The target is a DUF4160 domain-containing protein from an unclassified Pleurocapsa.

Target sequence: MGRIEELNIKGLQAFFRSSDHHPSHFHVKKSGKWEIRVYILTSSKNGLDYSFKFPKNNSVNLTSKEEKAILDFVTSNREKLLLDWSTQVCVREKMSDEP

Starting nanobody (numbered sequentially along the chain, like the target): QVQLQESGGGLVQAGGSLRLSCAASGTLISLYQVGWYRQAPGKERELVAGIERFDELEYADSVKSRFTISRDNAKNTVYLQMNSLKPEDTAVYYCAAIRYRRPSDMYWGQGTQVTVSS

Co-folded model of the target and the binder:
């Protein structure tokens, strides 16, 4: 549940987690290779804003084509992704501040 | 060059507590995601706890509520507080640091043994 079917790139799966933290992001997984969190608001024409989840071993990096394709997807679908974040993700609050 | 030095391991009775430290040198630890992995004999290495970008925390299900990862940027050190220890927590614990966008630049400490007796 939470799959983002609109990312149609071979070998990649995109999804939201049902419980997560700010800032708004979704996950992209290449099975057996890597998983990243893609930050929706700070990905821009200047580049994809992402971080790797902790791997078991050293992992391979994204290819330039993968990075560009994910960036194009975010920039073309930003408003829908933000809506989906707000409706599909239970965001955990920090103790001291509102998100 | 990033260097990581673990400390705080040892022998402890079940139900006890230990605090592991991972002191970084050669860089500021705040520039990295930092995690604790463990490997028991005959088992694969597994992530135990991690501090990801934006201070997002991750814990293995087997240690949730018992272990707490934290970071002290002023001391350039990451900690793993381990409470309610069980014999199943016996393993070599490794500190690891990775950049946000390049996990191939993953740096490892040498490991510290934790042994929990029943």
């Amino acid at each position: 549940m939470g799959r983002i079917e609109e990312l149609n790139i071979k070998g990649l799966q995109a999804f939201f987690r049902s419980s997560d933290h700010h800032p708004s992001h979704f996950h992209v997984k290449k099975s057996g290779k890597w998983e990243i969190r893609v930050y929706i608001l700070t990905s821009s024409k200047n580049g994809l804003d992402y971080s790797f989840k902790f791997p078991k071993n050293n992992s391979v990096n994204l290819t330039s084509k993968e990075e560009k394709a994910i960036l194009d997807f975010v920039t073309s679908n930003r408003e829908k992704l933000l809506l989906d974040w707000s409706t599909q993700v239970c965001v955990r609050e920090k103790m001291s501040d509102e998100p | 060059q990033v260097q990581l030095q673990e400390s705080g391991g040892g022998l402890v009775q079940a139900g006890g507590s230990l605090r592991l430290s991972c002191a970084a040198s050669g860089t500021l630890i705040s520039l990295y995601q930092v995690g604790w992995y463990r490997q028991a004999p005959g088992k694969e290495r597994e992530l135990v706890a991690g501090i990801e970008r934006f201070d997002e925390l991750e814990y293995a299900d087997s240690v949730k509520s018992r272990f707490t990862i934290s970071r002290d940027n002023a001391k350039n050190t990451v900690y793993l507080q381990m409470n309610s220890l069980k014999p199943e927590d016996t393993a070599v614990y490794y500190c690891a640091a990775i950049r946000y966008r390049r996990p191939s630049d993953m740096y490892w400490g040498q490991g510290t043994q934790v042994t929990v007796s029943s």

All structures and binding outcomes here are computed predictions, with nothing measured experimentally.

## Candidate 1: Q33M + S104T

The Q33M + S104T mutant is predicted to preserve binding, and the starting sequence remains the working design. In CDR1, Gln33 rests against target Phe54 and hydrogen-bonds to the backbone of target Phe52. Methionine keeps the packing but loses the bond, so its extra hydrophobicity may offset the loss. In CDR3, serine and threonine at 104 both just graze target Ser59 and Asn61.

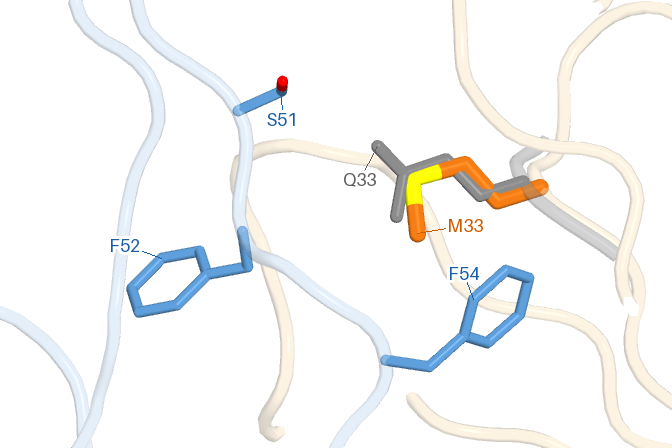
Q33M beside target Ser51, Phe52 and Phe54, with the old side chain gray, the new one orange and target residues blue. Here and below, any dashes link polar atoms that lie close in one sampled model; only those that persist from model to model count as bonds in the text.

## Candidate 2: F54M + M106S

Predicted binding under F54M + M106S is greatly impaired, so both changes are dropped. The nanobody's Phe54, in CDR2, lies against target Pro23 and Tyr39, while its Met106, in CDR3, covers target Pro55. The variant has no reliable modeled placement. A flat aromatic ring suits proline and tyrosine surfaces, and flexible methionine may be a poor substitute, though the shorter side chain at 106 could also contribute.

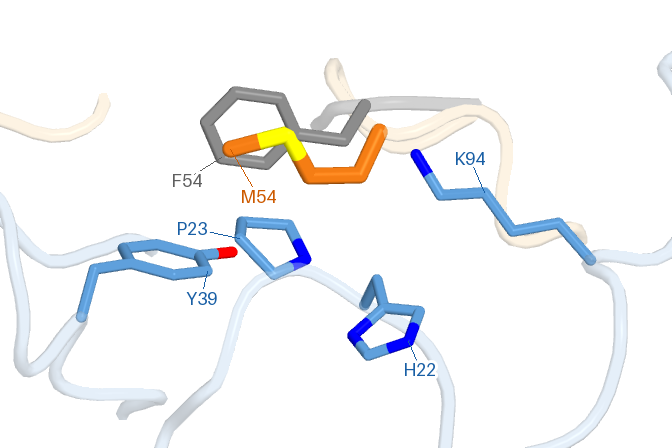
F54M with target His22, Pro23, Tyr39 and Lys94.

## Candidate 3: V34R + R101Q

The predicted consequence of V34R + R101Q is much stronger binding, and this becomes the working design. In CDR3, Arg101 forms a salt bridge with target Asp49 and a hydrogen bond to the backbone of target Leu48. Gln101 gives up both and bonds to the backbone of target Tyr50, still packing against that residue. Position 34 only brushes target Phe54, before and after.

The nanobody's Arg53 also gains a bond to the target's Tyr50 backbone, and its Glu58 a salt bridge to target Arg37. The whole interface may be better seated, but neither change can be credited alone.

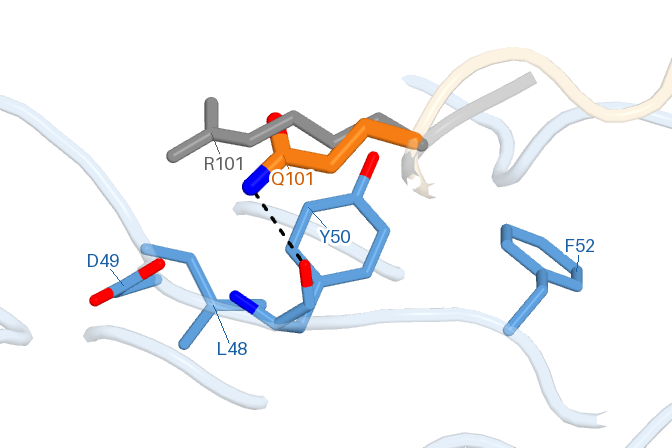
R101Q with target Leu48, Asp49, Tyr50 and Phe52.

## Candidate 4: E52G + Y100E

Relative to the working design, E52G + Y100E is predicted to bind far worse and is discarded. Glu52 in CDR2 pairs with target Arg37, packs against target Lys53 and Phe54, and bonds to the latter's backbone. Glycine keeps none of this. Glu100 still touches target Ser51 but loses the backbone-to-backbone bond that Tyr100 makes with target Phe52. The nanobody shifts and picks up other contacts, which apparently cannot replace these anchors.

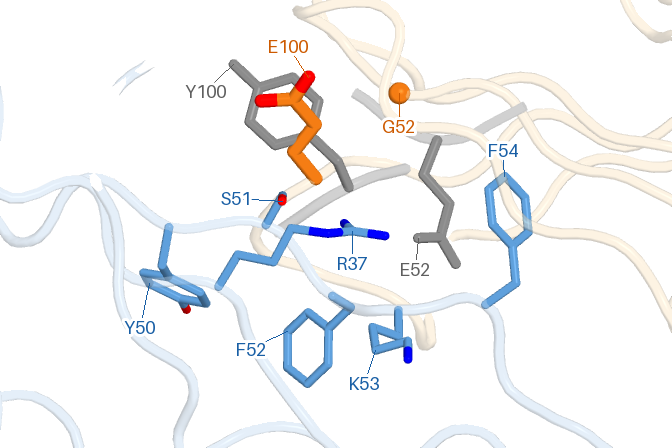
Y100E and E52G with target Arg37 and the stretch from Tyr50 to Phe54.

## Candidate 5: I98M + M106T

The modeled complex suggests that I98M + M106T tightens binding, and both CDR3 changes join the working design. Ile98 touches target Phe54 and Pro55, and the longer, unbranched Met98 also reaches target Phe52. That wider hydrophobic coverage plausibly outweighs two losses: Thr106 no longer holds target Pro55, and Arg53 loses its bond to the target's Tyr50 backbone. Since Met106 appears dispensable here, F54M becomes the likelier problem in candidate 2.

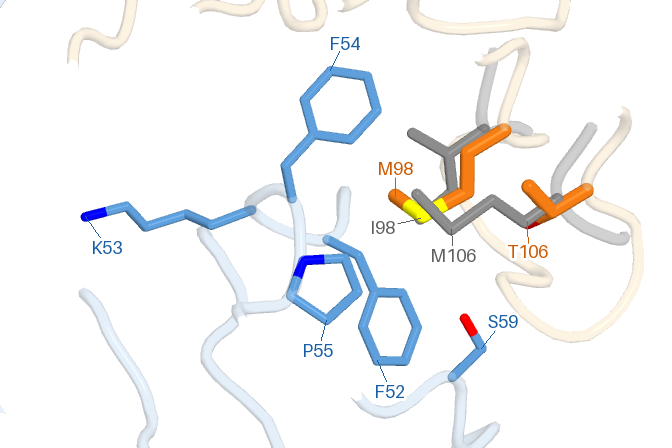
I98M and M106T with target Phe52, Lys53, Phe54, Pro55 and Ser59.

## Candidate 6: E58D + M98E

The E58D + M98E mutant shows sharply diminished predicted binding and is not kept. In CDR2, aspartate at 58 has the same charge as glutamate but is one carbon shorter, and the salt bridge to target Lys53 fades to a marginal contact. Glu98 retains only target Phe54 of methionine's three partners. Placing a carboxylate against nonpolar rings probably costs it hydration with little in return.

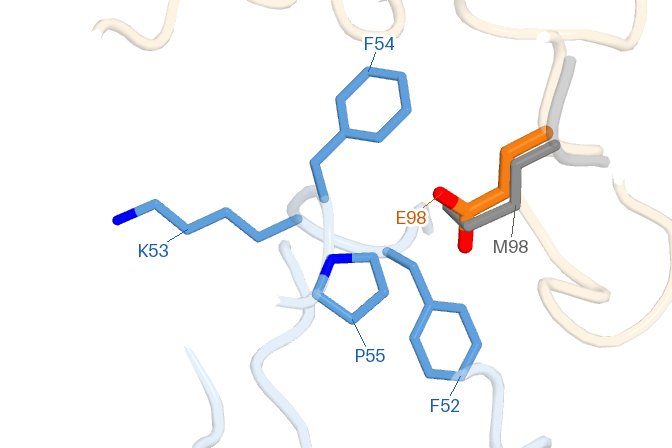
M98E with target Phe52, Lys53, Phe54 and Pro55.

## Candidate 7: E52R + R53N

Binding under E52R + R53N is predicted to be severely impaired, and the working design stays. With no trustworthy pose, the explanation has to come from the old contacts. Arginine at 52 would put a positive charge where glutamate pairs with target Arg37. Asparagine at 53 is short and neutral, whereas arginine lies along target Tyr39 and Ser51 and pairs with target Asp49.

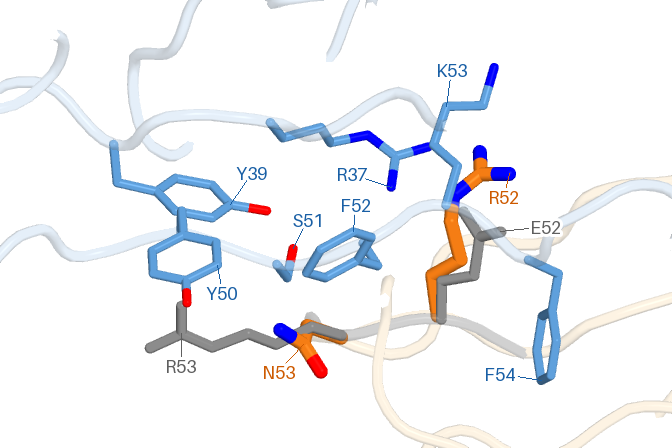
E52R and R53N laid onto the earlier design's pose, with target Arg37, Tyr39 and Tyr50 through Phe54.

## Candidate 8: D55F + S104L

The expected consequence of D55F + S104L is greatly weakened binding, so neither is carried forward. By now Ser104 hydrogen-bonds to target Asn61 through both its side chain and its backbone, while leucine hardly reaches that residue. In CDR2, Asp55 sits loosely near target Lys94, and phenylalanine instead meets target Glu98. A bond from the backbone of Gln101 to target Tyr50 also disappears. These polar edges seem poorly suited to hydrophobic bulk.

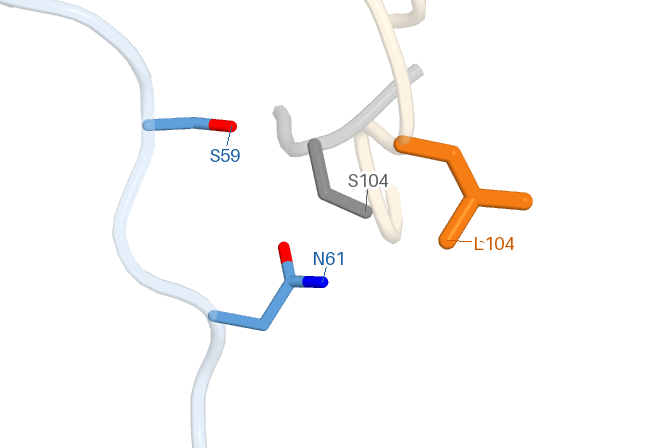
S104L with target Ser59 and Asn61.

## Candidate 9: G35L + M98W

Against the working design, G35L + M98W probably binds far worse, according to the model, and is rejected. The complex cannot be placed with confidence. Gly35 in CDR1 lies at the edge of target Phe54, and Met98 already fits against that ring and target Phe52 and Pro55. Enlarging both nanobody residues could crowd the space the ring occupies.

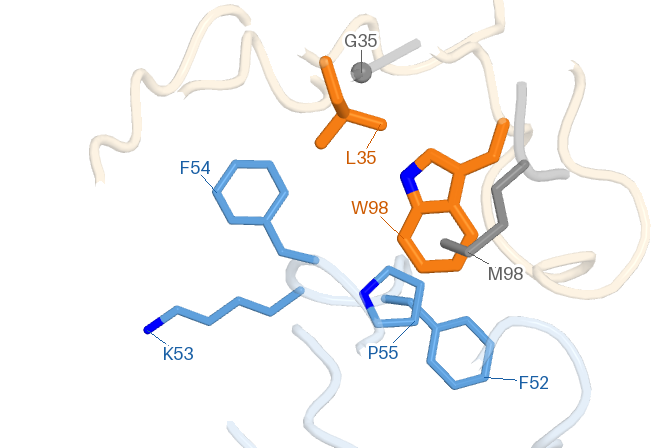
M98W and G35L with target Phe52, Lys53, Phe54 and Pro55.

## Candidate 10: G50S + D55H

The model suggests that G50S + D55H loosens binding greatly, and both CDR2 changes are dropped. Again no dependable pose emerges. Gly50 also borders target Phe54, so even a serine might intrude, while histidine at 55 removes a negative charge near target Lys94. Both original contacts are faint and do not by themselves explain so large a drop.

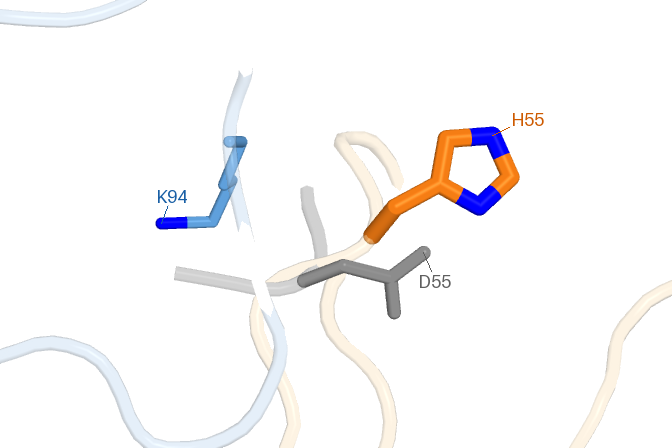
D55H with target Lys94.

## Candidate 11: E56H + R99P

The E56H + R99P mutant has enhanced predicted binding and becomes the working design. Glu56 in CDR2 hydrogen-bonds to target His21 but sits close to the like charge of target Asp20. Histidine removes that repulsion and still packs against target His21 and Arg37. This may outweigh losing the hydrogen bond, a contact with target Lys94, and the bond from Gln101's backbone to target Tyr50. Neither residue at 99 makes a lasting target contact, though proline could help by stiffening CDR3.

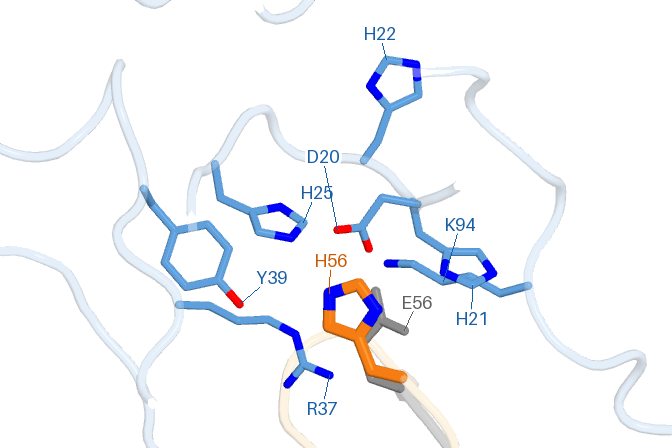
E56H with target Asp20, His21, His22, His25, Arg37, Tyr39 and Lys94.

## Candidate 12: L57I + M98F

Predicted binding under L57I + M98F is preserved, and the working design is unchanged. Phe98 covers target Phe54 and Pro55 but misses target Phe52, while Ile57 in CDR2 gains only glancing contact with target Met95 and Ser96. Glu52 loses its bond to the target's Phe54 backbone, and Glu58 its salt bridge to target Arg37. Position 98 evidently accommodates a phenyl ring, whose broad face may compensate.

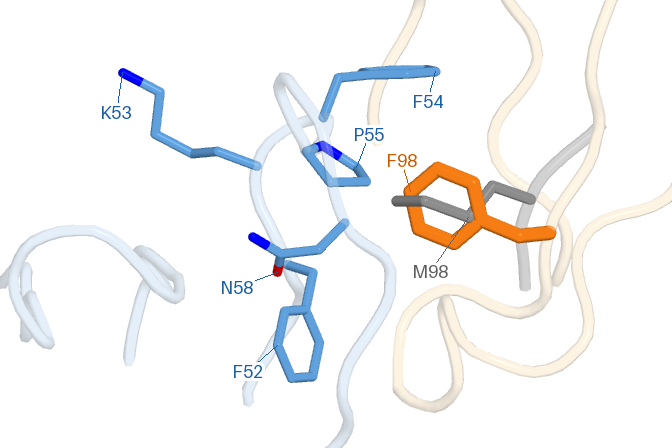
M98F with target Phe52, Lys53, Phe54, Pro55 and Asn58.

## Candidate 13: R34W + R53H

The computed consequence of R34W + R53H is much weaker binding, so the pair is discarded. His53 still packs against target Tyr39 and Ser51 but loses the salt bridge to target Asp49. Nearby, Glu52 and Glu58 lose contacts with target Lys53, and His56 with target Arg37, suggesting that CDR2 loosens as a whole. Trp34, like arginine, only skims target Phe54, so any effect it has is probably indirect.

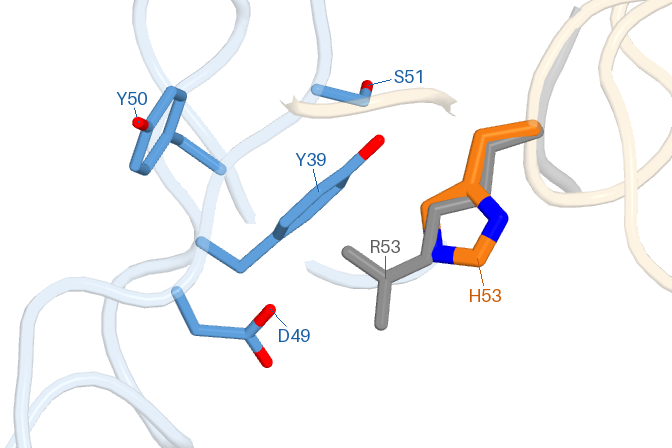
R53H with target Tyr39, Asp49, Tyr50 and Ser51.

## Candidate 14: G35N + Y100D

Relative to the working design, G35N + Y100D is expected to bind far worse and is left behind. Asp100 keeps tyrosine's contact with target Ser51 and its backbone bond to target Phe52. Asn35 now presses on target Phe54, while framework Tyr37 loses its contact with that ring. Other contacts rearrange across CDR2. The new side chain at 35 may be displacing a better packing partner, though losing the ring at 100 could matter too.

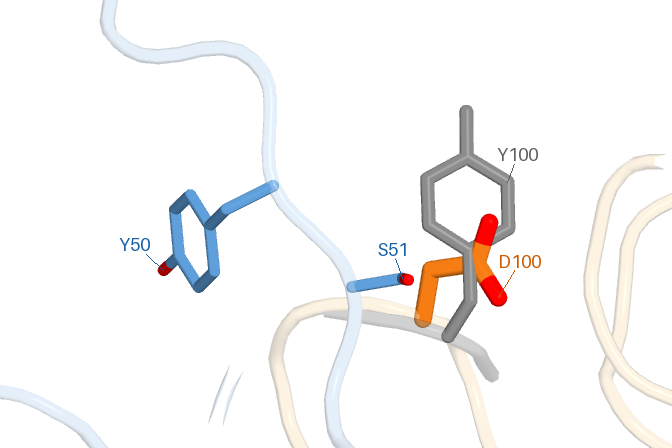
Y100D with target Tyr50 and Ser51.

## Candidate 15: R53S + L57F

The modeling points to much looser binding for R53S + L57F, which is not adopted. The variant's placement is uncertain. Serine has neither the charge to pair with target Asp49 nor arginine's length for lying along target Tyr39 and Ser51. Leu57 has no stable target contact to lose, which makes position 53 the stronger suspect without clearing the new phenylalanine.

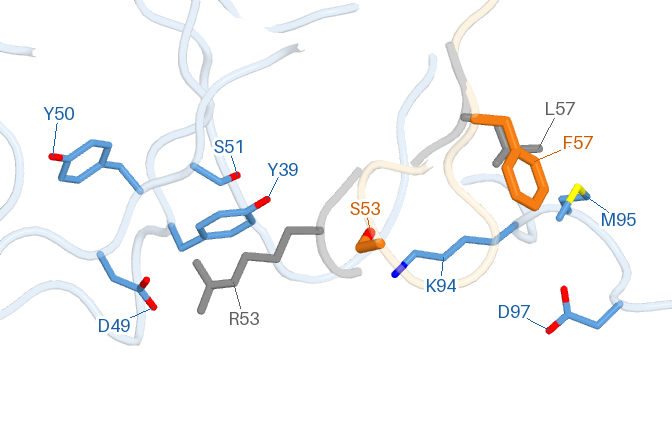
R53S and L57F laid onto the earlier design's pose, with target Tyr39, Asp49, Tyr50, Ser51, Lys94, Met95 and Asp97.

## Candidate 16: R53K + T106H

The R53K + T106H mutant has diminished predicted binding, so the working design holds. Lysine keeps the salt bridge to target Asp49 and the contact with target Ser51 but loses target Tyr39. His106 adds a hydrogen bond to target Ser59. The drop is milder than in the other candidates that replace Arg53, which suggests that charge does part of the job and arginine's flat guanidinium group adds useful packing.

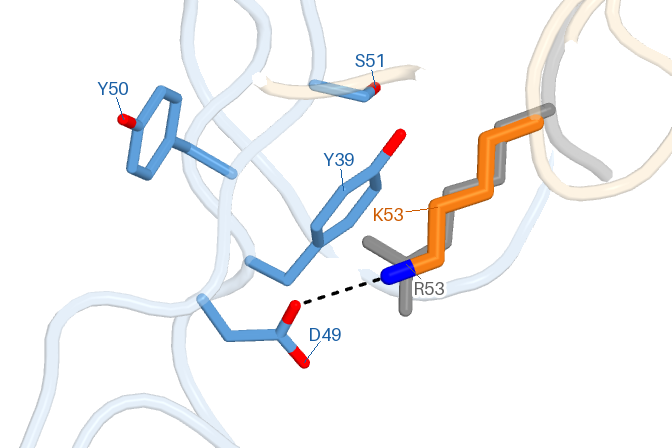
R53K with target Tyr39, Asp49, Tyr50 and Ser51.

## Candidate 17: G50R + S104G

Modeled binding under G50R + S104G is heavily impaired, and neither change is kept. No convincing arrangement of the complex is found. Arginine would introduce a long, charged side chain beside target Phe54, where the working design has none. Glycine at 104 removes the hydroxyl available to target Asn61 and may make CDR3 more flexible.

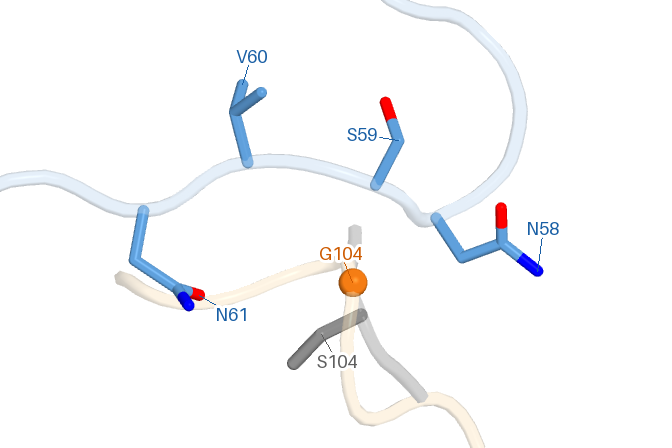
S104G with target Asn58, Ser59, Val60 and Asn61.

## Candidate 18: G35R + Y100F

The predicted consequence of G35R + Y100F is a large loss of binding, and the pair is dropped. Phe100 keeps tyrosine's contacts with target Ser51 and Phe52. Arg35 brushes several target residues from Phe52 to Asn58 without settling on any. Meanwhile, the nanobody's Gln33 and Tyr37 both lose target Phe54, and Tyr37 loses its bond to the backbone of target Pro55. Crowding at 35 is the likelier cause.

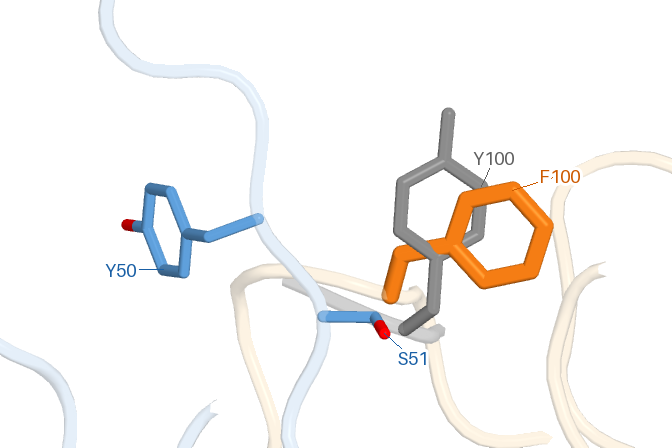
Y100F with target Tyr50 and Ser51.

## What the predictions favor

The best design is candidate 11, carrying V34R + E56H + I98M + R99P + R101Q + M106T. It has a confidently modeled interface and is predicted to bind far better than the start.

Final sequence: QVQLQESGGGLVQAGGSLRLSCAASGTLISLYQRGWYRQAPGKERELVAGIERFDHLEYADSVKSRFTISRDNAKNTVYLQMNSLKPEDTAVYYCAAMPYQRPSDTYWGQGTQVTVSS

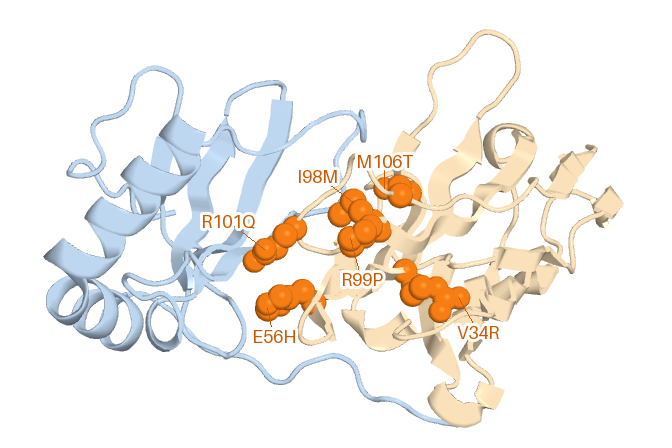
The whole final complex, with the target pale blue, the nanobody pale orange and side chains that differ from the start as orange spheres.

The predictions favor a close fit around target Phe54, supplied by the nanobody's Gln33, Tyr37, Leu47, Glu52 and Met98. Position 98 suits a moderately sized hydrophobe, with methionine also reaching target Phe52 and Pro55. Glycines at 35 and 50 appear to leave necessary room. Along the adjoining target strand, Tyr100 pairs backbone to backbone with Phe52, and Gln101 bonds to the backbone of Tyr50.

In CDR2, the favored side chains match the target in both charge and reach: glutamates at 52 and 58 for target Arg37 and Lys53, and arginine at 53 for target Asp49 and Tyr39. An aromatic residue at 54 covers target Pro23 and Tyr39, and histidine at 56 avoids a negative charge beside target Asp20. At the edge of CDR3, a small polar residue at 104 suits target Asn61.

The predictions argue against adding side chains at 35 or 50, placing a charge or tryptophan at 98, and shortening or reversing the charged residues at 52, 53 and 58. Because every candidate combines two changes, each of these preferences remains an inference.